# Interface mutations in a nanobody directed at a bacterial zinc-dependent protease

The surface covered by this nanobody (VHH) was a largely helical face of a bacterial Zn-dependent protease, where acidic side chains lay among a few hydrophobic ones.

Target sequence: MADNWSHILALAQEEVRATLDELPSELRERALPLPVVYERVPNEALVADAIEPDTLGLFVGEAFPDGEGGPSPLPPQIILFLENLWDFAEGDEEVYLDEVHVTYIHELGHYLGLNEEELDARGLL

Starting binder sequence: QLQLQESGPGLVKPSETLSLTCTVSGGSTSHSFYGMGWIRQPPGKGLEWIGHILSSDFAKYNPSLENRVTISVDTSKNQFSLKLSSVTAADTAVYYCARINTRNLKPYHRGQGTLVTVSS

Predicted starting complex, target first:
Amino acid sequence: MADNWSHILALAQEEVRATLDELPSELRERALPLPVVYERVPNEALVADAIEPDTLGLFVGEAFPDGEGGPSPLPPQIILFLENLWDFAEGDEEVYLDEVHVTYIHELGHYLGLNEEELDARGLL
Amino acid sequence: QLQLQESGPGLVKPSETLSLTCTVSGGSTSHSFYGMGWIRQPPGKGLEWIGHILSSDFAKYNPSLENRVTISVDTSKNQFSLKLSSVTAADTAVYYCARINTRNLKPYHRGQGTLVTVSS
Repeated sequence: MADNWSHILALAQEEVRATLDELPSELRERALPLPVVYERVPNEALVADAIEPDTLGLFVGEAFPDGEGGPSPLPPQIILFLENLWDFAEGDEEVYLDEVHVTYIHELGHYLGLNEEELDARGLL
Repeated sequence: QLQLQESGPGLVKPSETLSLTCTVSGGSTSHSFYGMGWIRQPPGKGLEWIGHILSSDFAKYNPSLENRVTISVDTSKNQFSLKLSSVTAADTAVYYCARINTRNLKPYHRGQGTLVTVSS
């Protein structure tokens, strides 16, 4: 499990790229500059800040359009926790790719100010 | 490790409400029950998607059932539920709670199922 990092990383990067390609052009233009960071699991600082250790993804920073120079201590970014996503999928690559897509869209929704109903209405969930 | 267990009455009278509960153990904490939902299999037929949770406040439903169905979450009990109102004999089926791939609507974890018969 831990020894397949390069494999699950490559899968996640490709799925995020495919997800971005599926977005309507307006949303894609807003999503492209938002960094996506790939971590194994939440680090100690995040867990100390009450992030669950088995969290699948996280959006940090201010939502669009206020994400620049705001009171947030971090620049806006999405973090995907790939070992947690792989554990969630129990080694099934189809499930892993689906959950990467879903987790990315949920966190992107926080940046875009869209809830699950609004994301579903756009065919993204 | 994910385990899903259906519970509820196996017999429901016509015009009444079918009510089932799914108890979840060993599941992920991300996105609070996302993808958890209900499928059913009427006798001699294939699986039919009923609906699934997208958030604690929002579920998506099969359009053929959406005016009769409600799926709800009780996070304090780690449970979610199905209510299907105004049942008829056509609603007789084996009901499964499941974790569902929300893009293709196929289950990839499901409970053992519970038969619900609608009969007077």

Residues were numbered sequentially along each chain, without an antibody numbering scheme. All structures were computed, and every statement about binding rests on a prediction for the interface, not a measurement.

In the starting model, the binder's CDR1 loop contacted target D54, L56, F88, V102 and H106, while CDR2 lay against target E116, E117 and D120. CDR3 touched target F88, V95 and H101, and its R103 formed salt bridges with target E15 and D98. Each variant was built from and compared with the baseline, the best design up to that point.

## 1. S30T and L54K

With S30T and L54K swapped in, the nanobody ended up a weaker predicted binder. Binder S30 had rested against target L56, and binder L54 against target D120. The variant could not be placed reliably, so its contacts were unknown and neither mutation could be singled out. The starting design remained the baseline.

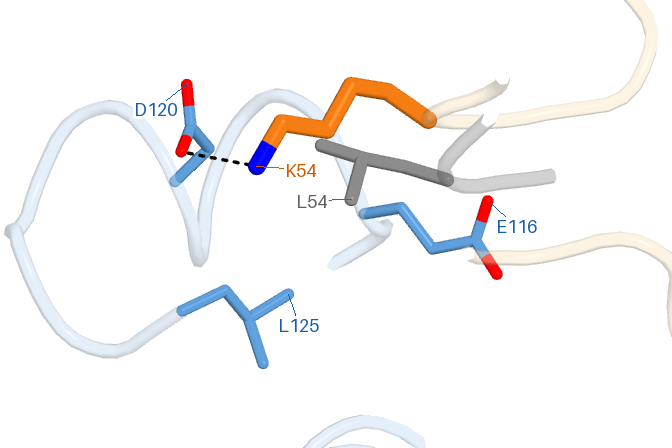
Binder L54K near target E116, D120 and L125, with the old side chain in gray, the new one in orange and target residues in blue. Throughout, dashed lines are the polar contacts of just the one model drawn; the text follows the consensus of the predictions, so the two can differ.

## 2. Y34R

For Y34R, the direction of predicted binding was upward. The CDR1 tyrosine had lain against target V102 and H106. Arginine kept the V102 contact and added a salt bridge to target E99 and a hydrogen bond to target T103, suggesting that a long, positive side chain suited this site. Elsewhere, binder L54 and K60 reached target L125, and binder N101 hydrogen-bonded to target D98. Y34R was carried forward.

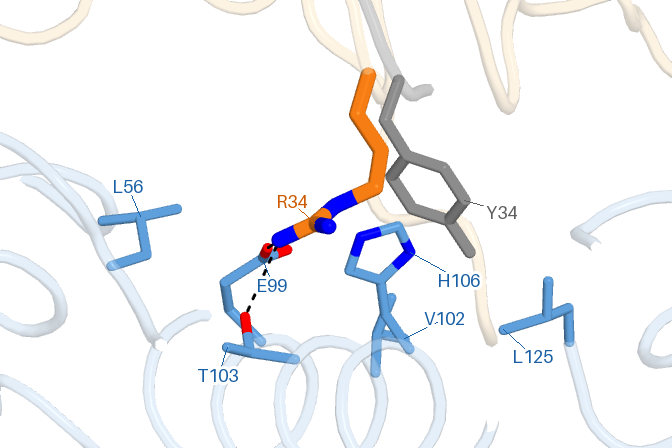
Binder Y34R among target L56, E99, V102, T103 and H106.

## 3. A59I

Predicted affinity following A59I turned out higher. Neither residue at this CDR2 position made a persistent target contact, so the effect was presumably indirect. Binder Y108 gained a hydrogen bond to the backbone of target F88 and contacts with target A89 and E90, while binder L54 and K60 released target L125. A59I joined the baseline.

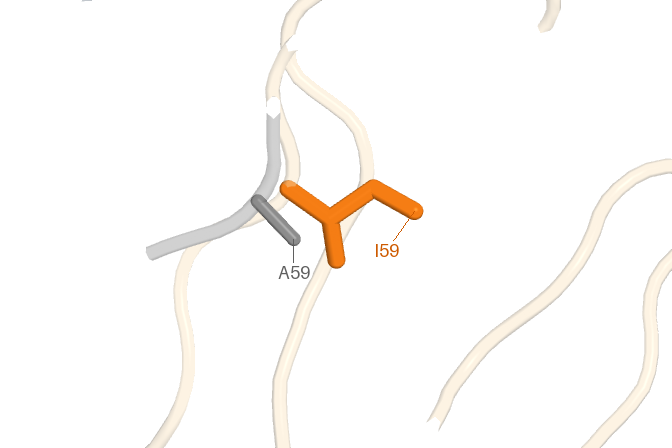
Binder A59I, with no target residue close enough to be drawn.

## 4. N101H and N104R

With N101H and N104R installed, the nanobody proved an inferior binder in the prediction. The two CDR3 asparagines had hydrogen-bonded to target D98 and E94, respectively. Histidine instead leaned on target E94 and V95, and arginine touched E94 without forming a salt bridge. Trading hydrogen bonds for simple contact may have caused the decline, and both mutations were dropped.

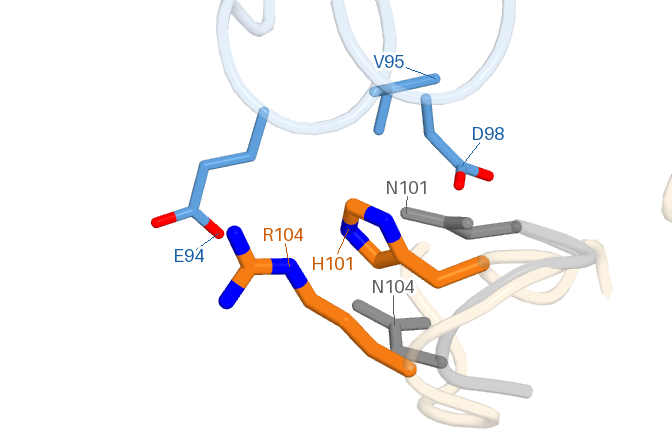
Binder N101H and N104R beside target E94, V95 and D98.

## 5. S30G and R34Q

With S30G and R34Q, the modelled nanobody appeared to bind far less tightly. Binder S30 had touched target E52 and hydrogen-bonded to target D54, whereas glycine only grazed D54. Glutamine, shorter than arginine and uncharged, replaced the salt bridge to target E99 with a hydrogen bond and lost target T103. Either change could have contributed, and neither was kept.

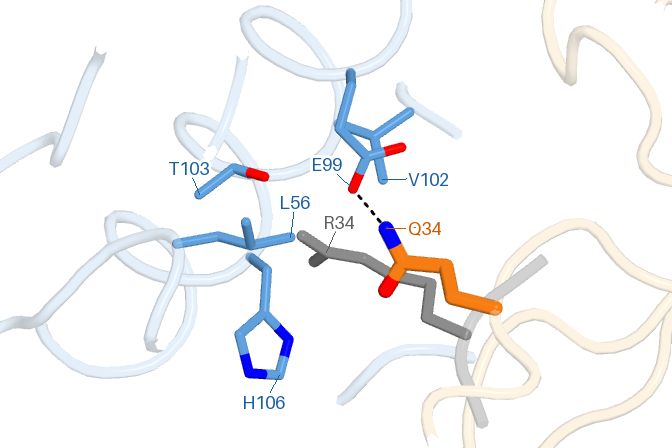
Binder R34Q among target L56, E99, V102, T103 and H106.

## 6. N104K and H109Y

Swapping in N104K and H109Y left a far weaker predicted binder. Lysine turned the hydrogen bond with target E94 into a salt bridge, but tyrosine lost the histidine's hydrogen bond to target E90 and found no lasting partner. The nanobody also shifted, and its S28, S30 and H31 lost their hydrogen bonds to target D54. These losses apparently outweighed the new charge pair, and the baseline stood.

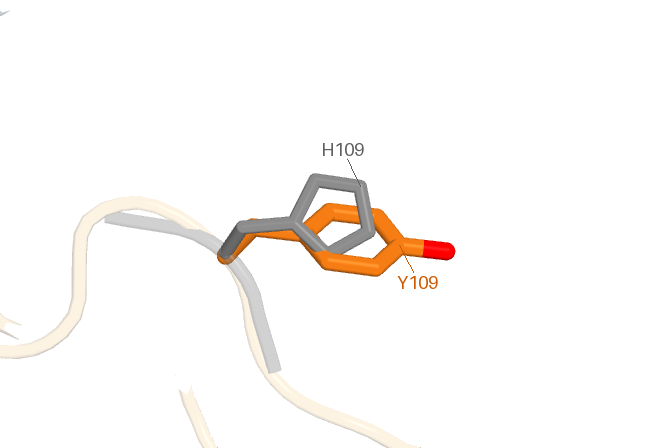
Binder H109Y, with the old binder laid onto the new pose and no target residue near enough to be drawn.

## 7. S28N and H31M

Predicted binding moved downward with S28N and H31M. Binder N28 still hydrogen-bonded to target D54, now at its backbone. Methionine preserved the contacts of binder H31 with target L56 and F88, but its side chain could not supply the hydrogen bond to the D54 backbone. Binder S30 and Y108 also lost hydrogen bonds, although binder T29 gained one. A disturbed polar network was a plausible cause, and the pair was discarded.

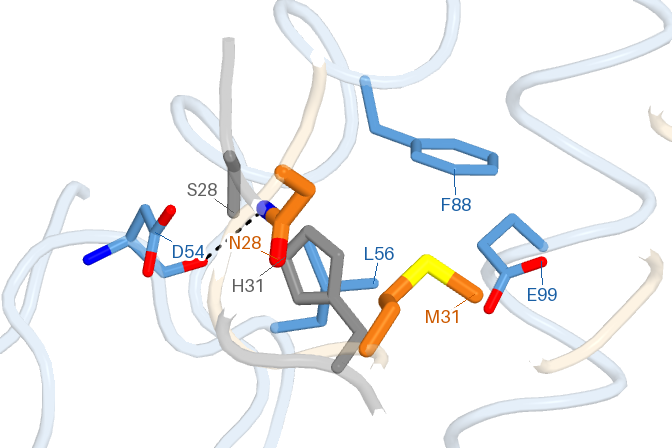
Binder H31M and S28N near target D54, L56, F88 and E99.

## 8. S55T and Y108F

Computed affinity after S55T and Y108F came out higher. Threonine lay against target E116, as serine had. Phenylalanine, lacking the tyrosine hydroxyl, gave up the hydrogen bond to the backbone of target F88 and the contact with target E90, and nestled against target F88, A89 and V95. That hydrophobic patch may have favored a nonpolar ring, but neither mutation was tested alone. Both entered the baseline.

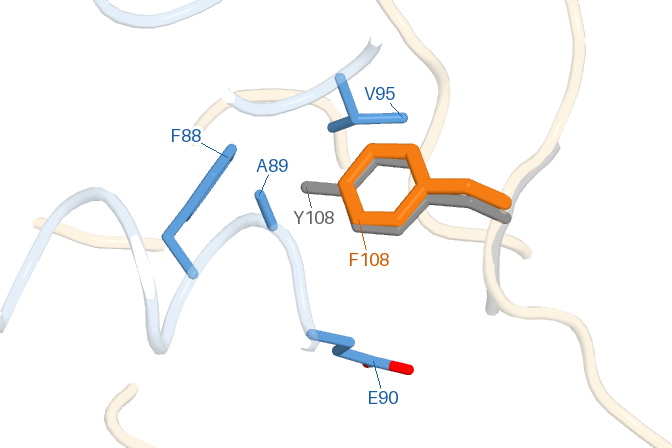
Binder Y108F beside target F88, A89, E90 and V95.

## 9. H31N

With H31N in place, the nanobody proved a roughly equivalent binder in the prediction. Binder H31 had no persistent contact in this baseline, whereas asparagine hydrogen-bonded to the backbone of target D54 and touched target L56 and F88. The contacts did not explain the lack of a gain, and the baseline was left unchanged.

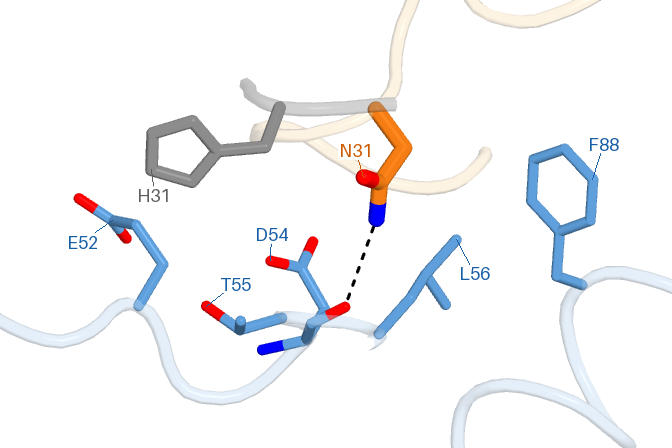
Binder H31N near target E52, D54, T55, L56 and F88.

## 10. S30T and R103E

Carrying S30T and R103E, the nanobody was predicted to bind less tightly. Binder R103 had formed salt bridges with target E15, E22 and D98. Glutamate lost these and, still touching target D98 and V102, placed a negative charge in an acidic area. Repulsion was a likely contributor, although threonine also lost the serine's contact with target E52 and hydrogen bond to target D54. Neither mutation was retained.

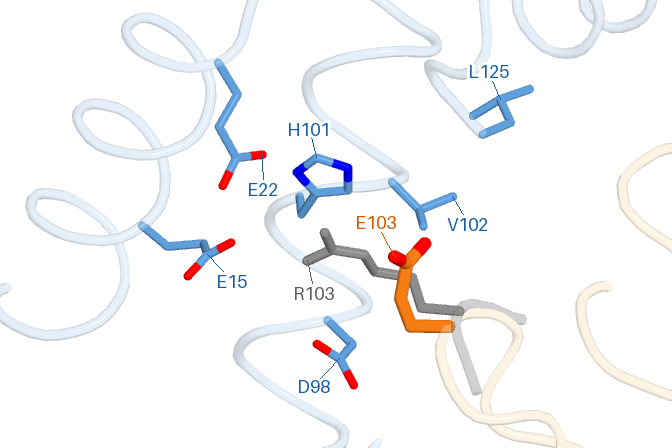
Binder R103E among target E15, E22, D98, H101 and V102.

## 11. R34F

Swapping in R34F produced a far weaker predicted binder, for which no dependable placement emerged. Phenylalanine could offer neither the arginine's salt bridge to target E99 nor its hydrogen bond to target T103. As the only mutation, it showed how heavily the prediction depended on binder R34, which stayed in the baseline.

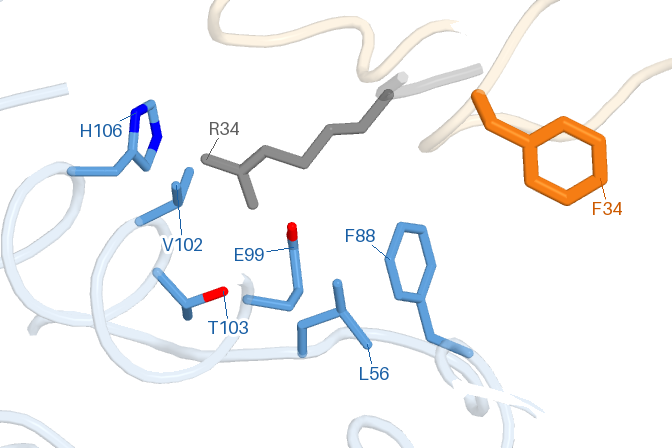
Binder R34F among target L56, F88, E99, V102, T103 and H106.

## 12. S30F

Predicted binding moved in neither direction appreciably with S30F. The ring rested against target E52 and D54, and the residue's backbone supplied a hydrogen bond to D54, the serine's former partner. The serine hydroxyl therefore seemed dispensable when other contacts took its place. The baseline kept S30.

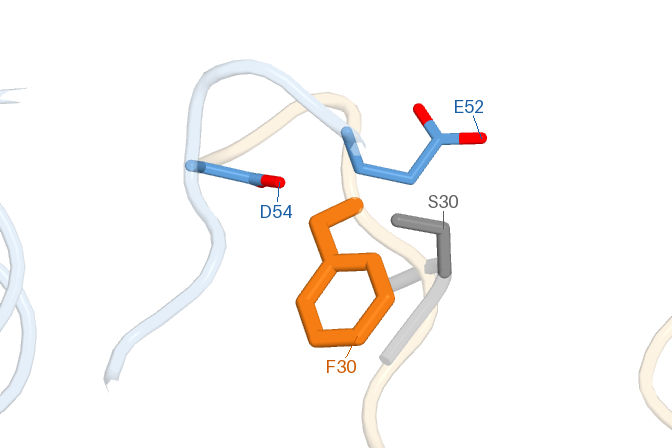
Binder S30F beside target E52 and D54.

## 13. R34W and N101D

Predicted affinity following R34W and N101D turned out far lower, and the variant's position on the target was uncertain. Tryptophan removed the charge that had paired with target E99. Aspartate introduced an acid where binder N101 had hydrogen-bonded to target D98, possibly causing repulsion. The effects could not be separated, and both mutations were set aside.

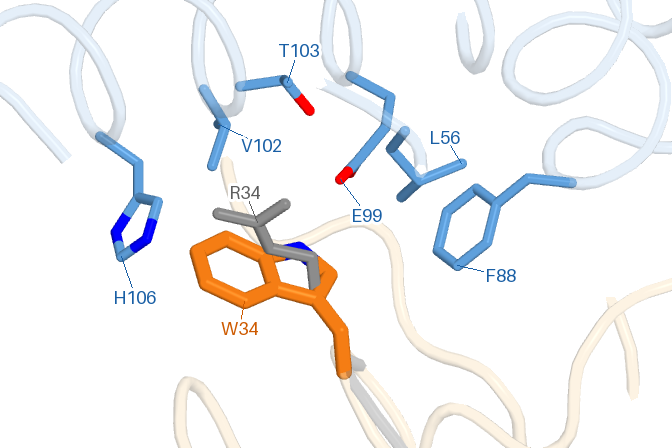
Binder R34W, with the variant laid onto the earlier design's pose, near target L56, F88, E99 and T103.

## 14. H31N and S56G

With H31N and S56G installed, the nanobody proved a superior binder in the prediction. Neither original residue had held a lasting contact. Binder N31 again engaged target D54, L56 and F88, while the backbone of binder G56 hydrogen-bonded to target E116, perhaps helped by glycine's flexibility. Binder T55 gained a hydrogen bond to target H106, as did binder T29 and S30 to target D54. Because H31N alone had made little difference to the same baseline, the gain appeared to require S56G, by itself or together with H31N. Both were carried forward.

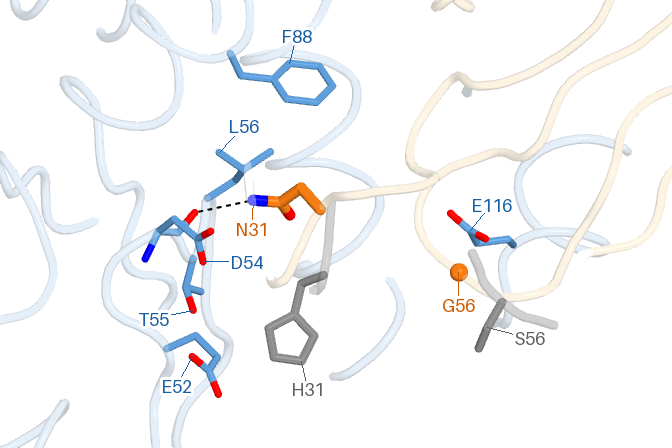
Binder H31N and S56G with target D54, L56, F88 and E116.

## 15. R34Y and G56S

With R34Y and G56S, the modelled nanobody appeared to bind far less tightly. The mutations removed the arginine that had engaged target L56, F88, E99 and T103, and the glycine that had bonded to target E116. No reliable arrangement was found, so the new contacts were unknown. Both restored residues had been accommodated in the starting design, suggesting a loss of favorable interactions more than an outright clash. The baseline stood.

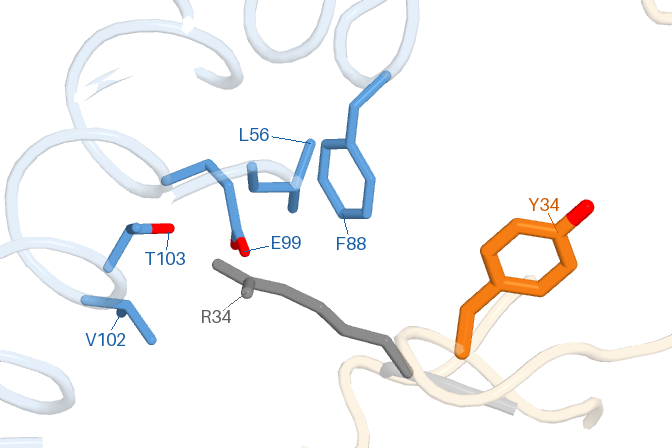
Binder R34Y among target L56, F88, E99, V102 and T103.

## 16. L54N and D57I

With L54N and D57I swapped in, the nanobody ended up a far weaker predicted binder. Binder L54 had rested against target L125, which the polar asparagine hardly reached, and binder position 57 only brushed target E116 before and after. In CDR1, S28 and T29 lost hydrogen bonds to target D54, and S30 lost contact with target E52. The local changes did not readily explain so large a decline, which may have involved the seating of both loops. Neither mutation was kept.

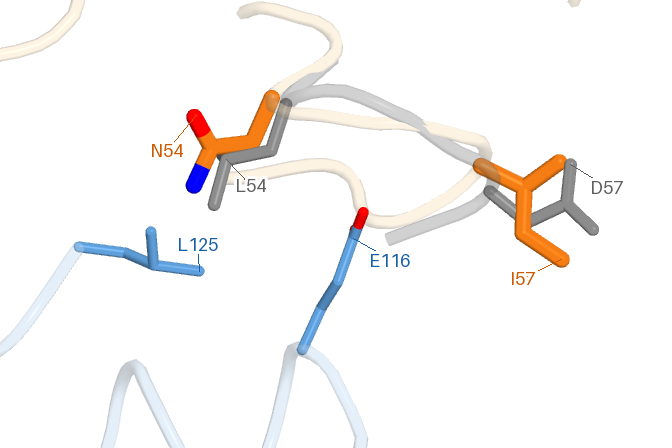
Binder L54N and D57I near target E116 and L125.

## Final design and interface preferences

The best design overall was variant 14, which carried H31N, Y34R, S55T, S56G, A59I and Y108F. Its interface was modelled with confidence, and its predicted binding was far better than that of the starting design.

Final binder sequence: QLQLQESGPGLVKPSETLSLTCTVSGGSTSNSFRGMGWIRQPPGKGLEWIGHILTGDFIKYNPSLENRVTISVDTSKNQFSLKLSSVTAADTAVYYCARINTRNLKPFHRGQGTLVTVSS

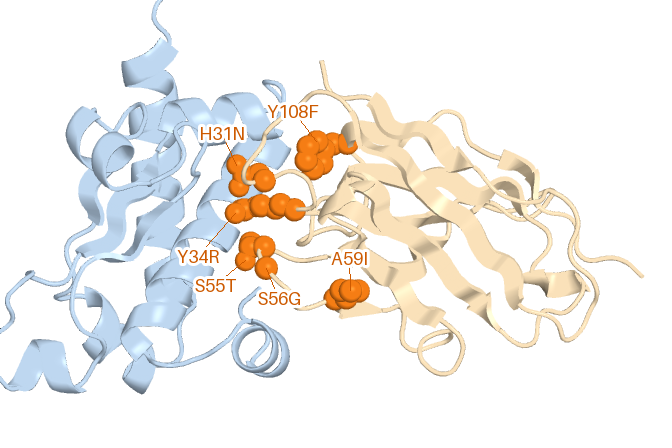
The whole final complex, with the target in pale blue, the binder in pale orange and side chains that differ from the start as orange spheres.

The predictions favored positive side chains positioned against particular target acids. The clearest case was binder R34, paired with target E99 and T103. Binder R103 met target E15, E22 and D98, and binder K60, which was never varied, met target D120.

Around these anchors, the favored binder used compact hydrogen-bonding residues. Its S28, T29, S30 and N31 gathered around target D54, with phenylalanine tolerated at position 30. Its T55 and G56 engaged target E116, its N101 target D98, and its H109 target E90. Nonpolar side chains suited the hydrophobic spots, with binder F108 against target F88 and V95 and binder L54 against target L125. Binder I59 helped without a lasting contact of its own.

The predictions most clearly disfavored replacing binder R34 with an aromatic or other uncharged residue. On the weaker evidence of paired mutations, they also argued against acids at binder positions 101 and 103, polar or charged residues at 54, and substitutions that gave up the hydrogen bonds at 101 or 109. Extra positive charge was not sufficient, since every variant that added it at binder position 54 or 104 was predicted to bind more weakly.